Mutations in a minibinder against a polymerase beta nucleotidyltransferase domain-containing protein

The target is a polymerase beta nucleotidyltransferase domain-containing protein from Methanosarcinales.

Target sequence: MDKSSFLEDISKTLAGLKEVDTAYVFGSFLERKNFNDIDVALLLSESLDPYQSLKFSLRIAGELERRIRPRFEFDVKILNSSPIEFQFEVIKKGHIIFSRNESNRIDYESEVISAYLDLKYMYDLIDKELLARA

Starting binder sequence: HSAFQKEHIQAIKDLIEFVRDLGAKEAVRRIEALLAILKNNPLGDQQVESVWFRVEHKVKKAVRESQ

In silico complex, binder last:
């Protein structure tokens, strides 16, 4: 399979959806020759409430499965409502396949990295305090 | 409960009806158990998000199995 052409087809489909600002592919598709699902993470231009966010992700997965050949199952995740640790892993290990606004994407990734480091610092401090009391 | 936790409780209630309409009775029972955790416990945002991720997984599984 030519993964570059395949990713381009995914990118074109997502570009037609105005709600999508940035898209990443991550997970086993990037890491292994054998993969079952294609993991796609989306940053939306406007955050949705949790219910609408999940419903949107289901609709996009269906759209991709209908349009993209050869057919694979897609697992679509919405970054806006995901835990910061997950967002960081996507940014760190994922591959950007679509960006509507590069400046916004750079700002977003910078915010995620900063928030992740703040969270990690807090967890490291707690672990240090627990060990000191042991 | 926080506004964030209340928002997620409502979202899960709506998802239970969506999953019920799919005919996925076992998924409904499992999601109802997760809803009970949110309804009965004041939780921090990260804990709410963790429960939400488990609900998302069960909903996606139910959708795939209904196809």

Every structure and effect described here comes from a model's prediction of the complex, and none is measured.

The first variant carries E49K, in helix 3 of the binder, and its predicted affinity increases sharply. Glu49 rests against target Pro83 alone, whereas Lys49 lies along target Ser81, Ser82 and Pro83. Nearby, binder Gln46 now touches target Ile84 and hydrogen bonds to its backbone, although binder Phe18 loses contact with target Leu58. The lysine forms no salt bridge, so the benefit may come from a longer, flexible side chain fitting this stretch of the target. This variant becomes the parent sequence, on which further mutations are made.

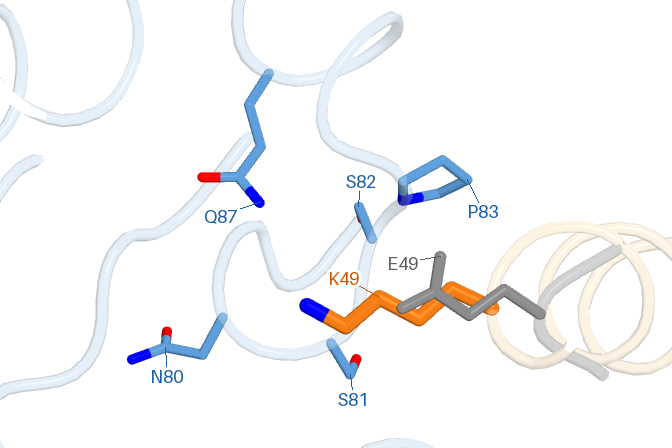
E49K beside target Ser81, Ser82 and Pro83, with the old side chain in gray, the new one in orange and target residues in blue. Each close-up shows one of several predicted models, with close polar atoms joined by dashes; the text follows the consensus of the predictions, so the two can differ.

With E56M, further along helix 3, computed binding goes down steeply. Glu56 lies against target Leu54, a hydrophobic neighbor that might seem to suit methionine, yet the variant cannot be placed on the target with any confidence. Without a reliable structure the cause remains open, and Glu56 is kept.

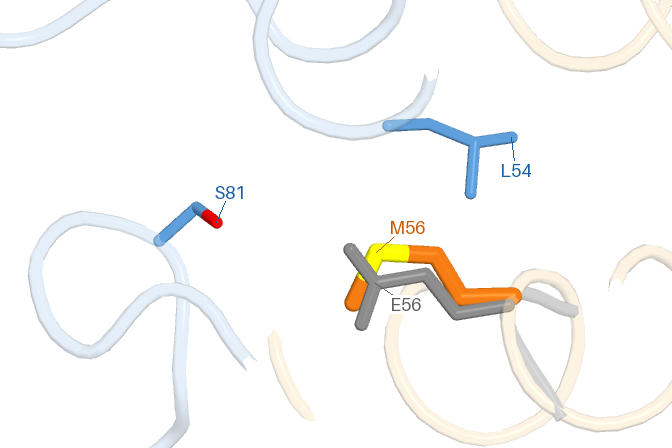
E56M, shown with target Leu54 and Ser81.

In helix 1 of the binder, H8Y leaves predicted affinity about where it was. Both histidine and tyrosine sit against target Pro50. Either flat ring can plausibly cover a proline, and the larger one finds no additional partner. The parent sequence retains His8.

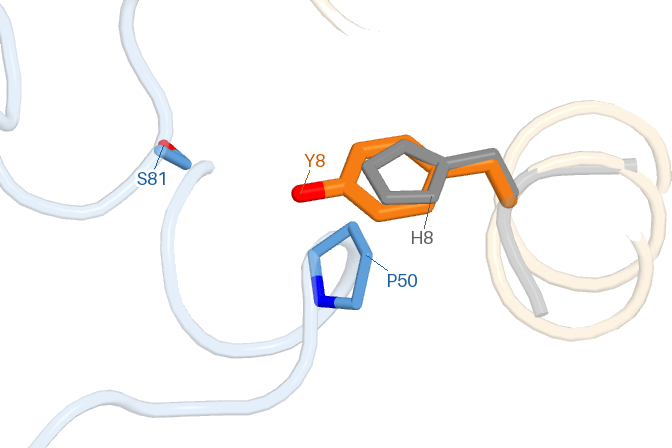
H8Y, with target Pro50 and Ser81 in view.

The helix 3 mutation V59S is computed to be unfavorable. Val59 makes a hydrophobic contact with target Leu54, which the smaller, polar serine hardly reaches. Binder Phe18 picks up target Leu58 and binder Trp52 picks up target Tyr51, but these additions apparently do not make up for leaving Leu54 less covered. The valine stays.

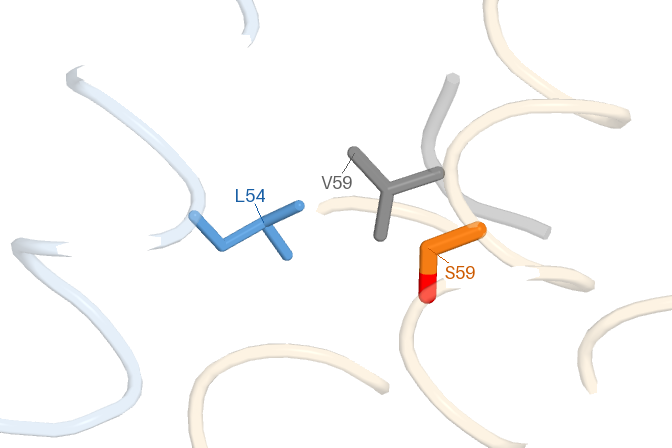
V59S and target Leu54.

A variant with K60L, also in helix 3, is predicted to bind far worse. Lys60 does several jobs: it leans on target Leu54, forms a salt bridge with target Asp75 and hydrogen bonds to the backbone of target Val76. Leucine offers only a contact with target Leu58. The mutation does remove a positive charge from the vicinity of target Lys77, but any relief from repulsion seems small beside the lost polar interactions, and it is not kept.

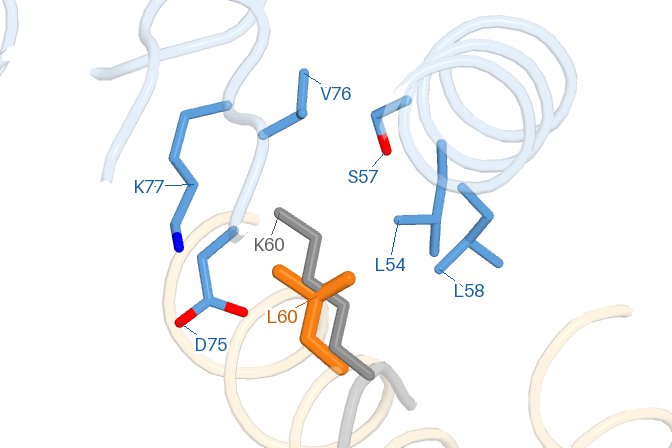
K60L among target Leu54, Leu58, Asp75, Val76 and Lys77.

Predicted affinity decreases when F53H is introduced into helix 3. Histidine touches the same target residues as phenylalanine, namely Lys77, Pro83 and Phe86, so the partners alone do not explain the result. A reasonable inference is that a patch made of a proline, an aromatic ring and the hydrocarbon part of a lysine prefers the less polar ring. Phe53 remains in the binder.

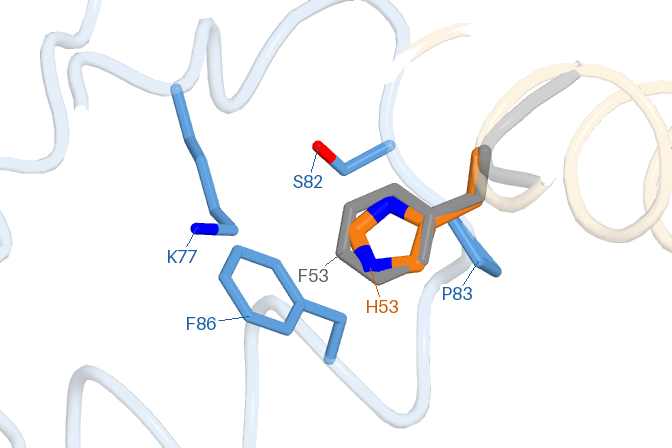
F53H with target Lys77, Ser82, Pro83 and Phe86.

Next comes A11M in helix 1, which is computed to be strongly unfavorable. Methionine contacts target Pro50 and Tyr51, just as alanine does, but the surroundings change. Binder Glu7 parts from target Pro50, binder Asp14 from target Tyr51 and binder Lys49 from target Ser81, while binder Trp52 gains target Tyr51. The pattern suggests that the long side chain acts as a wedge where a methyl group fits comfortably. Ala11 is retained.

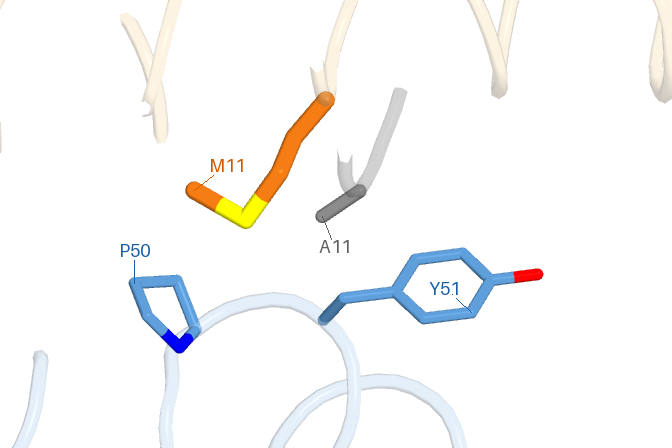
A11M next to target Pro50 and Tyr51.

One turn along the same helix, L15P makes computed binding drop a long way. Leu15 lies against target Tyr51 and Leu54, and the proline variant has no dependable predicted arrangement on the target. Proline lacks the backbone amide hydrogen that a helix uses for hydrogen bonding, so distortion of helix 1 is a likely cause. The mutation is set aside.

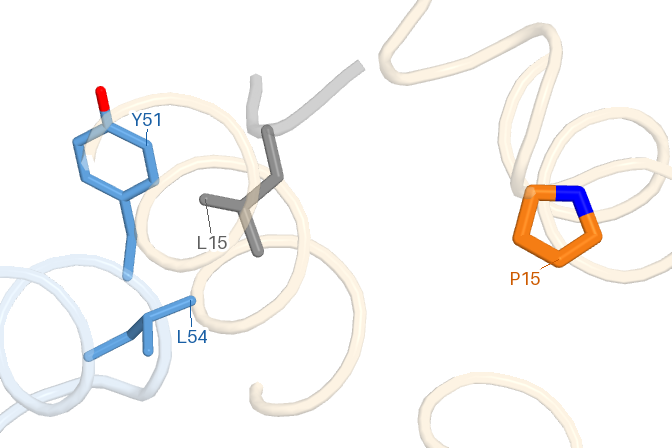
L15P overlaid on the pose of the parent sequence, with target Tyr51 and Leu54.

The K60Y variant, back in helix 3, is predicted to bind much worse. Tyrosine preserves the hydrogen bond to the backbone of target Val76, adds one to the backbone of target Phe74, and touches target Leu58, Ala61 and Asp75. However, it cannot replace the lysine's salt bridge. In helix 1, binder Ala11 also loses target Pro50 and Tyr51, and binder Asp14 loses Tyr51. The bulky ring may make its local contacts at the price of shifting the binder, and it is not adopted.

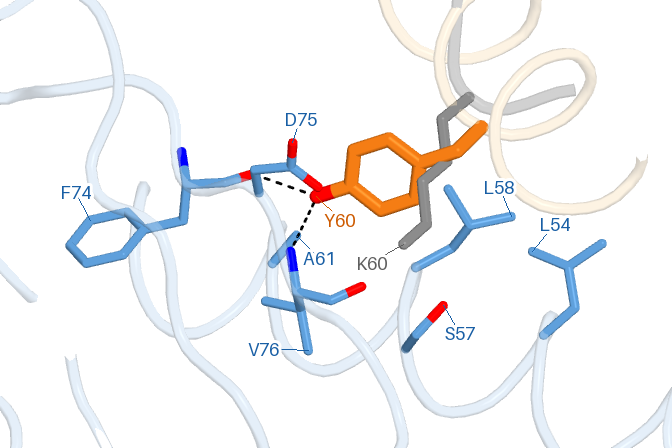
K60Y with target Leu58, Ala61, Phe74, Asp75 and Val76.

With K60S at the same position, predicted affinity decreases. Serine only grazes target Leu54 and Leu58, and the lysine's salt bridge and backbone hydrogen bond are gone. Leucine, tyrosine and serine all lack the charge that pairs with target Asp75, which could account for their shared direction. Serine may cost less than the others because it has little bulk to accommodate. The parent sequence keeps Lys60.

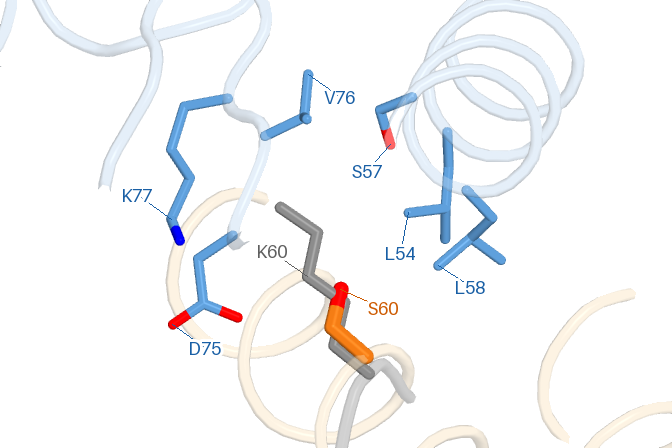
K60S, shown with target Leu54, Leu58, Asp75 and Val76.

Near the end of helix 3, R64H is computed to be roughly neutral. Arg64 forms salt bridges with target Glu65 and Glu73 and a hydrogen bond to the backbone of target Phe74, while histidine makes only a glancing contact with Glu73. The contacts do not explain why so much can be given up with so little effect. The mutation is not carried forward.

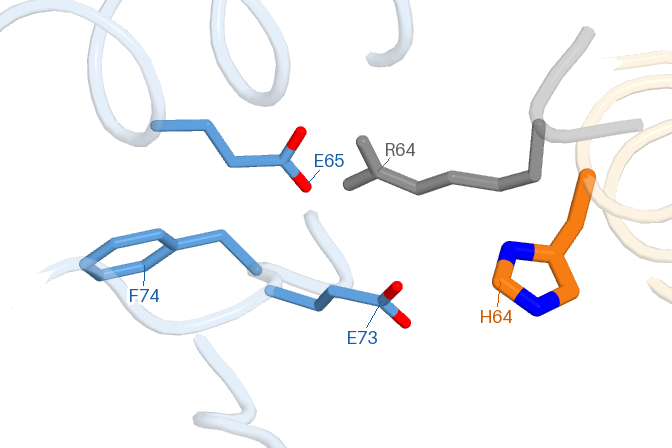
R64H with target Glu65, Glu73 and Phe74.

Another helix 3 variant carries K58H, and computed binding goes up. Neither lysine nor histidine at this binder position has a consistent contact with the target, and elsewhere binder Ala11 loses its contact with target Pro50. An indirect effect on the binder's own helices is possible, but the interface offers no clear explanation. K58H joins E49K in the parent sequence.

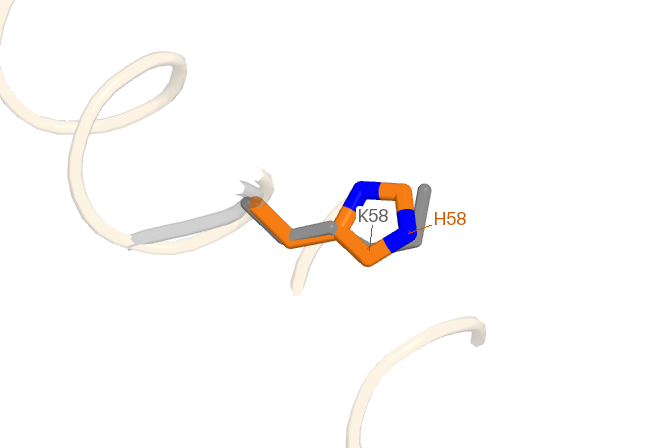
K58H, with no target residue near enough to be drawn.

In helix 2, the charge reversal K39E makes no appreciable difference to predicted affinity. Neither side chain engages the target in a sustained way, which fits a position whose charge matters little to the interface. The binder keeps Lys39.

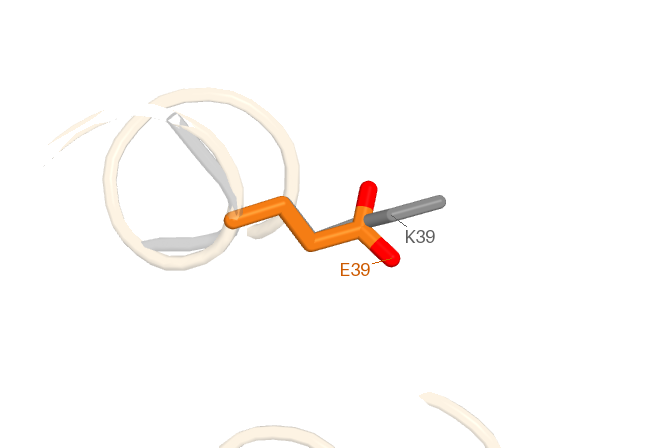
K39E, with no target residue within drawing range.

The helix 3 mutation E56R is computed to be highly unfavorable. Arginine keeps the glutamate's contact with target Leu54, and adds a salt bridge to target Asp75 and a hydrogen bond to the backbone of target Val76. These are the partners of binder Lys60, which now loses all of them. Arg56 also presses against the similarly charged target Lys77. Although binder Arg64 gains a salt bridge with target Asp37, the mutation appears mainly to displace a well-placed lysine while adding repulsion. Glu56 stays.

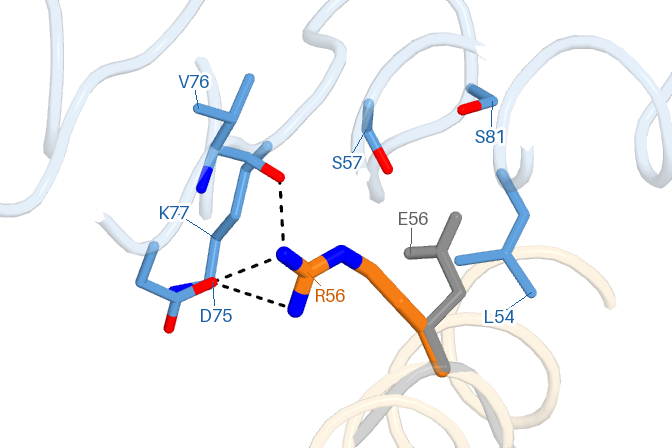
E56R among target Leu54, Asp75, Val76 and Lys77.

A variant with Q46E, early in helix 3, is predicted to bind about as well as the parent sequence. Glutamate has nearly the shape of glutamine, and it likewise touches target Ile84 and hydrogen bonds to its backbone. Binder Lys49 loses its contact with target Ser81, along with a hydrogen bond that it makes to the backbone of target Asn80 in the current parent sequence, at no evident net cost. Gln46 is retained.

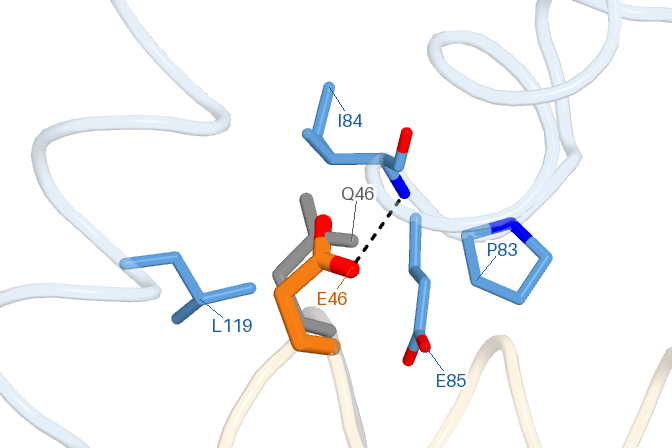
Q46E beside target Pro83, Ile84 and Glu85.

When K60L is made in the parent sequence that includes K58H, computed binding falls sharply. This time the leucine touches target Asp75, but a hydrocarbon side chain can neither pair with that charge nor hydrogen bond to the backbone of target Val76. The same result in both backgrounds supports the idea that the amino group of binder Lys60 is important, and the lysine is kept.

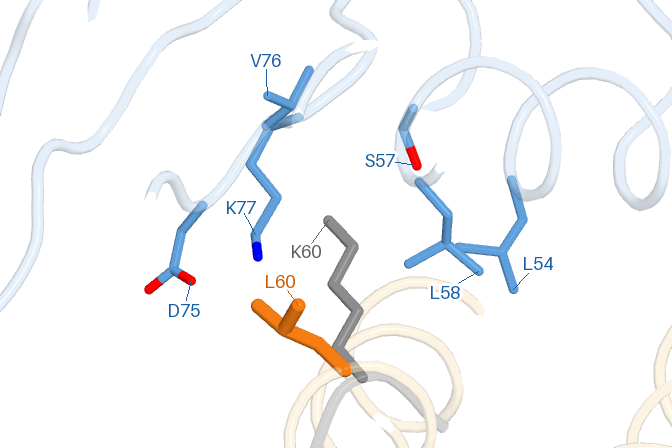
K60L in the K58H background, with target Leu54, Asp75 and Val76.

R64H is also made in this background, and predicted affinity decreases. As before, histidine scarcely reaches target Glu73, and the arginine's salt bridges to target Glu65 and Glu73 disappear along with its hydrogen bond to the backbone of target Phe74. The outcome now matches the chemistry, though the contacts do not show why the same loss is tolerated before K58H. A neutral result in one sequence evidently need not transfer to another. The binder retains Arg64.

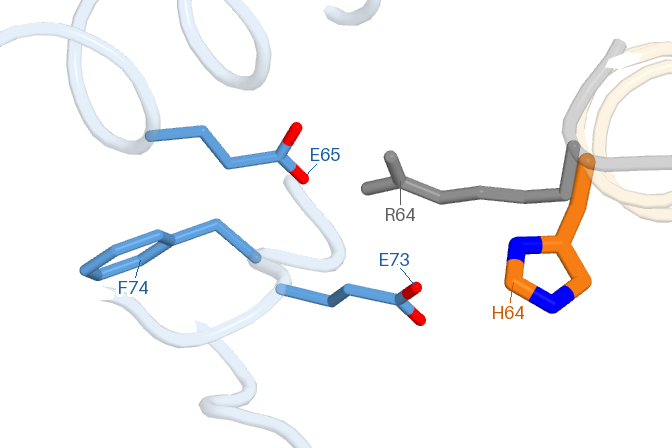
R64H in the K58H background, with target Glu65, Glu73 and Phe74.

With D14N in helix 1, computed binding is essentially unchanged. Aspartate and asparagine are similar in size and both rest against target Tyr51, suggesting that this contact does not depend on a negative charge. Asp14 remains in the parent sequence.

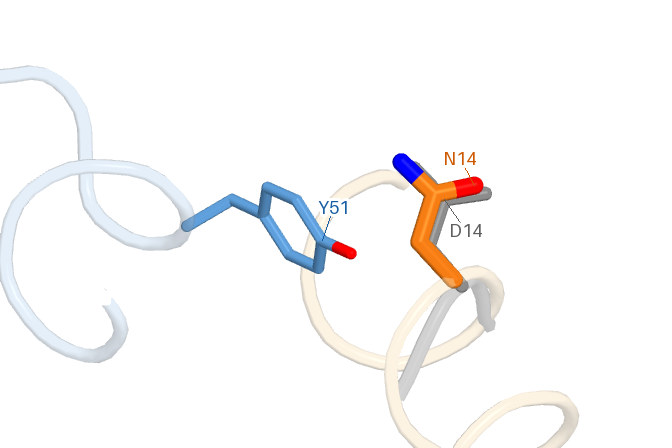
D14N and target Tyr51.

The helix 1 variant L15A is predicted to bind better. Leu15 contacts target Tyr51 and Leu54, whereas alanine only brushes Tyr51. Around it, however, binder Ala11 regains target Pro50, binder Phe18 reaches target Leu58, and binder Trp52 meets target Tyr51. Binder Lys49 gives up its hydrogen bond to target Asn80, and binder Lys60 its contact with target Leu54. The smaller side chain may let its neighbors settle more closely onto the target, and alanine, unlike proline at this position, is well suited to a helix. L15A is kept.

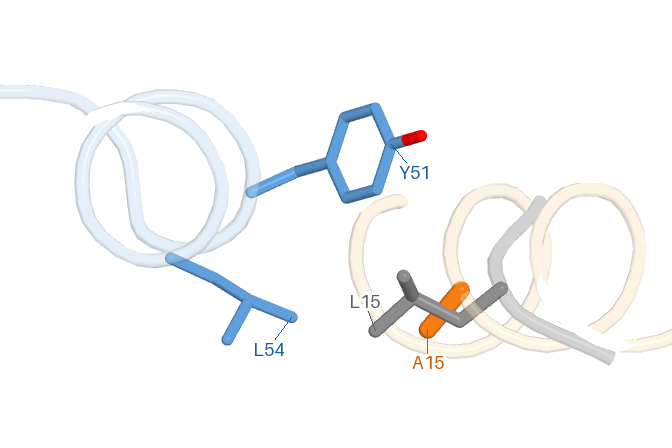
L15A with target Tyr51 and Leu54.

The best design of the series combines L15A, E49K and K58H. It is predicted to bind far better than the starting binder, and its interface is modelled with confidence.

Final binder sequence: HSAFQKEHIQAIKDAIEFVRDLGAKEAVRRIEALLAILKNNPLGDQQVKSVWFRVEHHVKKAVRESQ

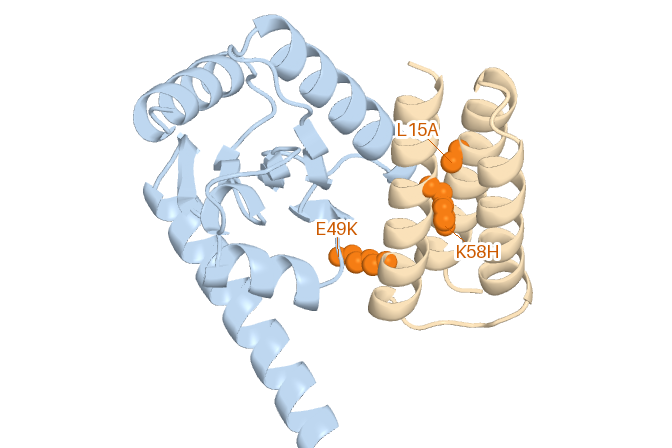
The whole final complex, with the target in pale blue, the binder in pale orange and the side chains from L15A, E49K and K58H as orange spheres.

The predictions favor a binder that covers the largely hydrophobic surface of target Pro50, Tyr51, Leu54 and Leu58 without crowding it. Binder Phe18, Trp52, Val59 and Val63 supply nonpolar side chains here, while alanine is the preferred residue among those tried at binder positions 11 and 15. Binder Glu56 also lies on this surface and fares much better than methionine or arginine. Along target Ser81 to Phe86, the predictions favor lysine over glutamate at binder position 49 and phenylalanine over histidine at 53, with either glutamine or glutamate at 46 to hydrogen bond to the backbone of target Ile84.

On the polar side of the site, predicted affinity is best served by long, positively charged side chains that reach both an acidic residue and the backbone of the target's strand. Binder Lys60 does this with target Asp75 and Val76, and binder Arg64, less decisively, with target Glu65, Glu73 and Phe74. Histidine is favored at binder position 58 for reasons the contacts do not reveal, and binder positions 8, 14 and 39 tolerate the mutations tried. Within the binder, the predictions argue against bulk at position 11, proline at 15, more polar side chains at 53 and 59, an uncharged residue at 60, and a positive charge at 56 that competes with Lys60 for target Asp75.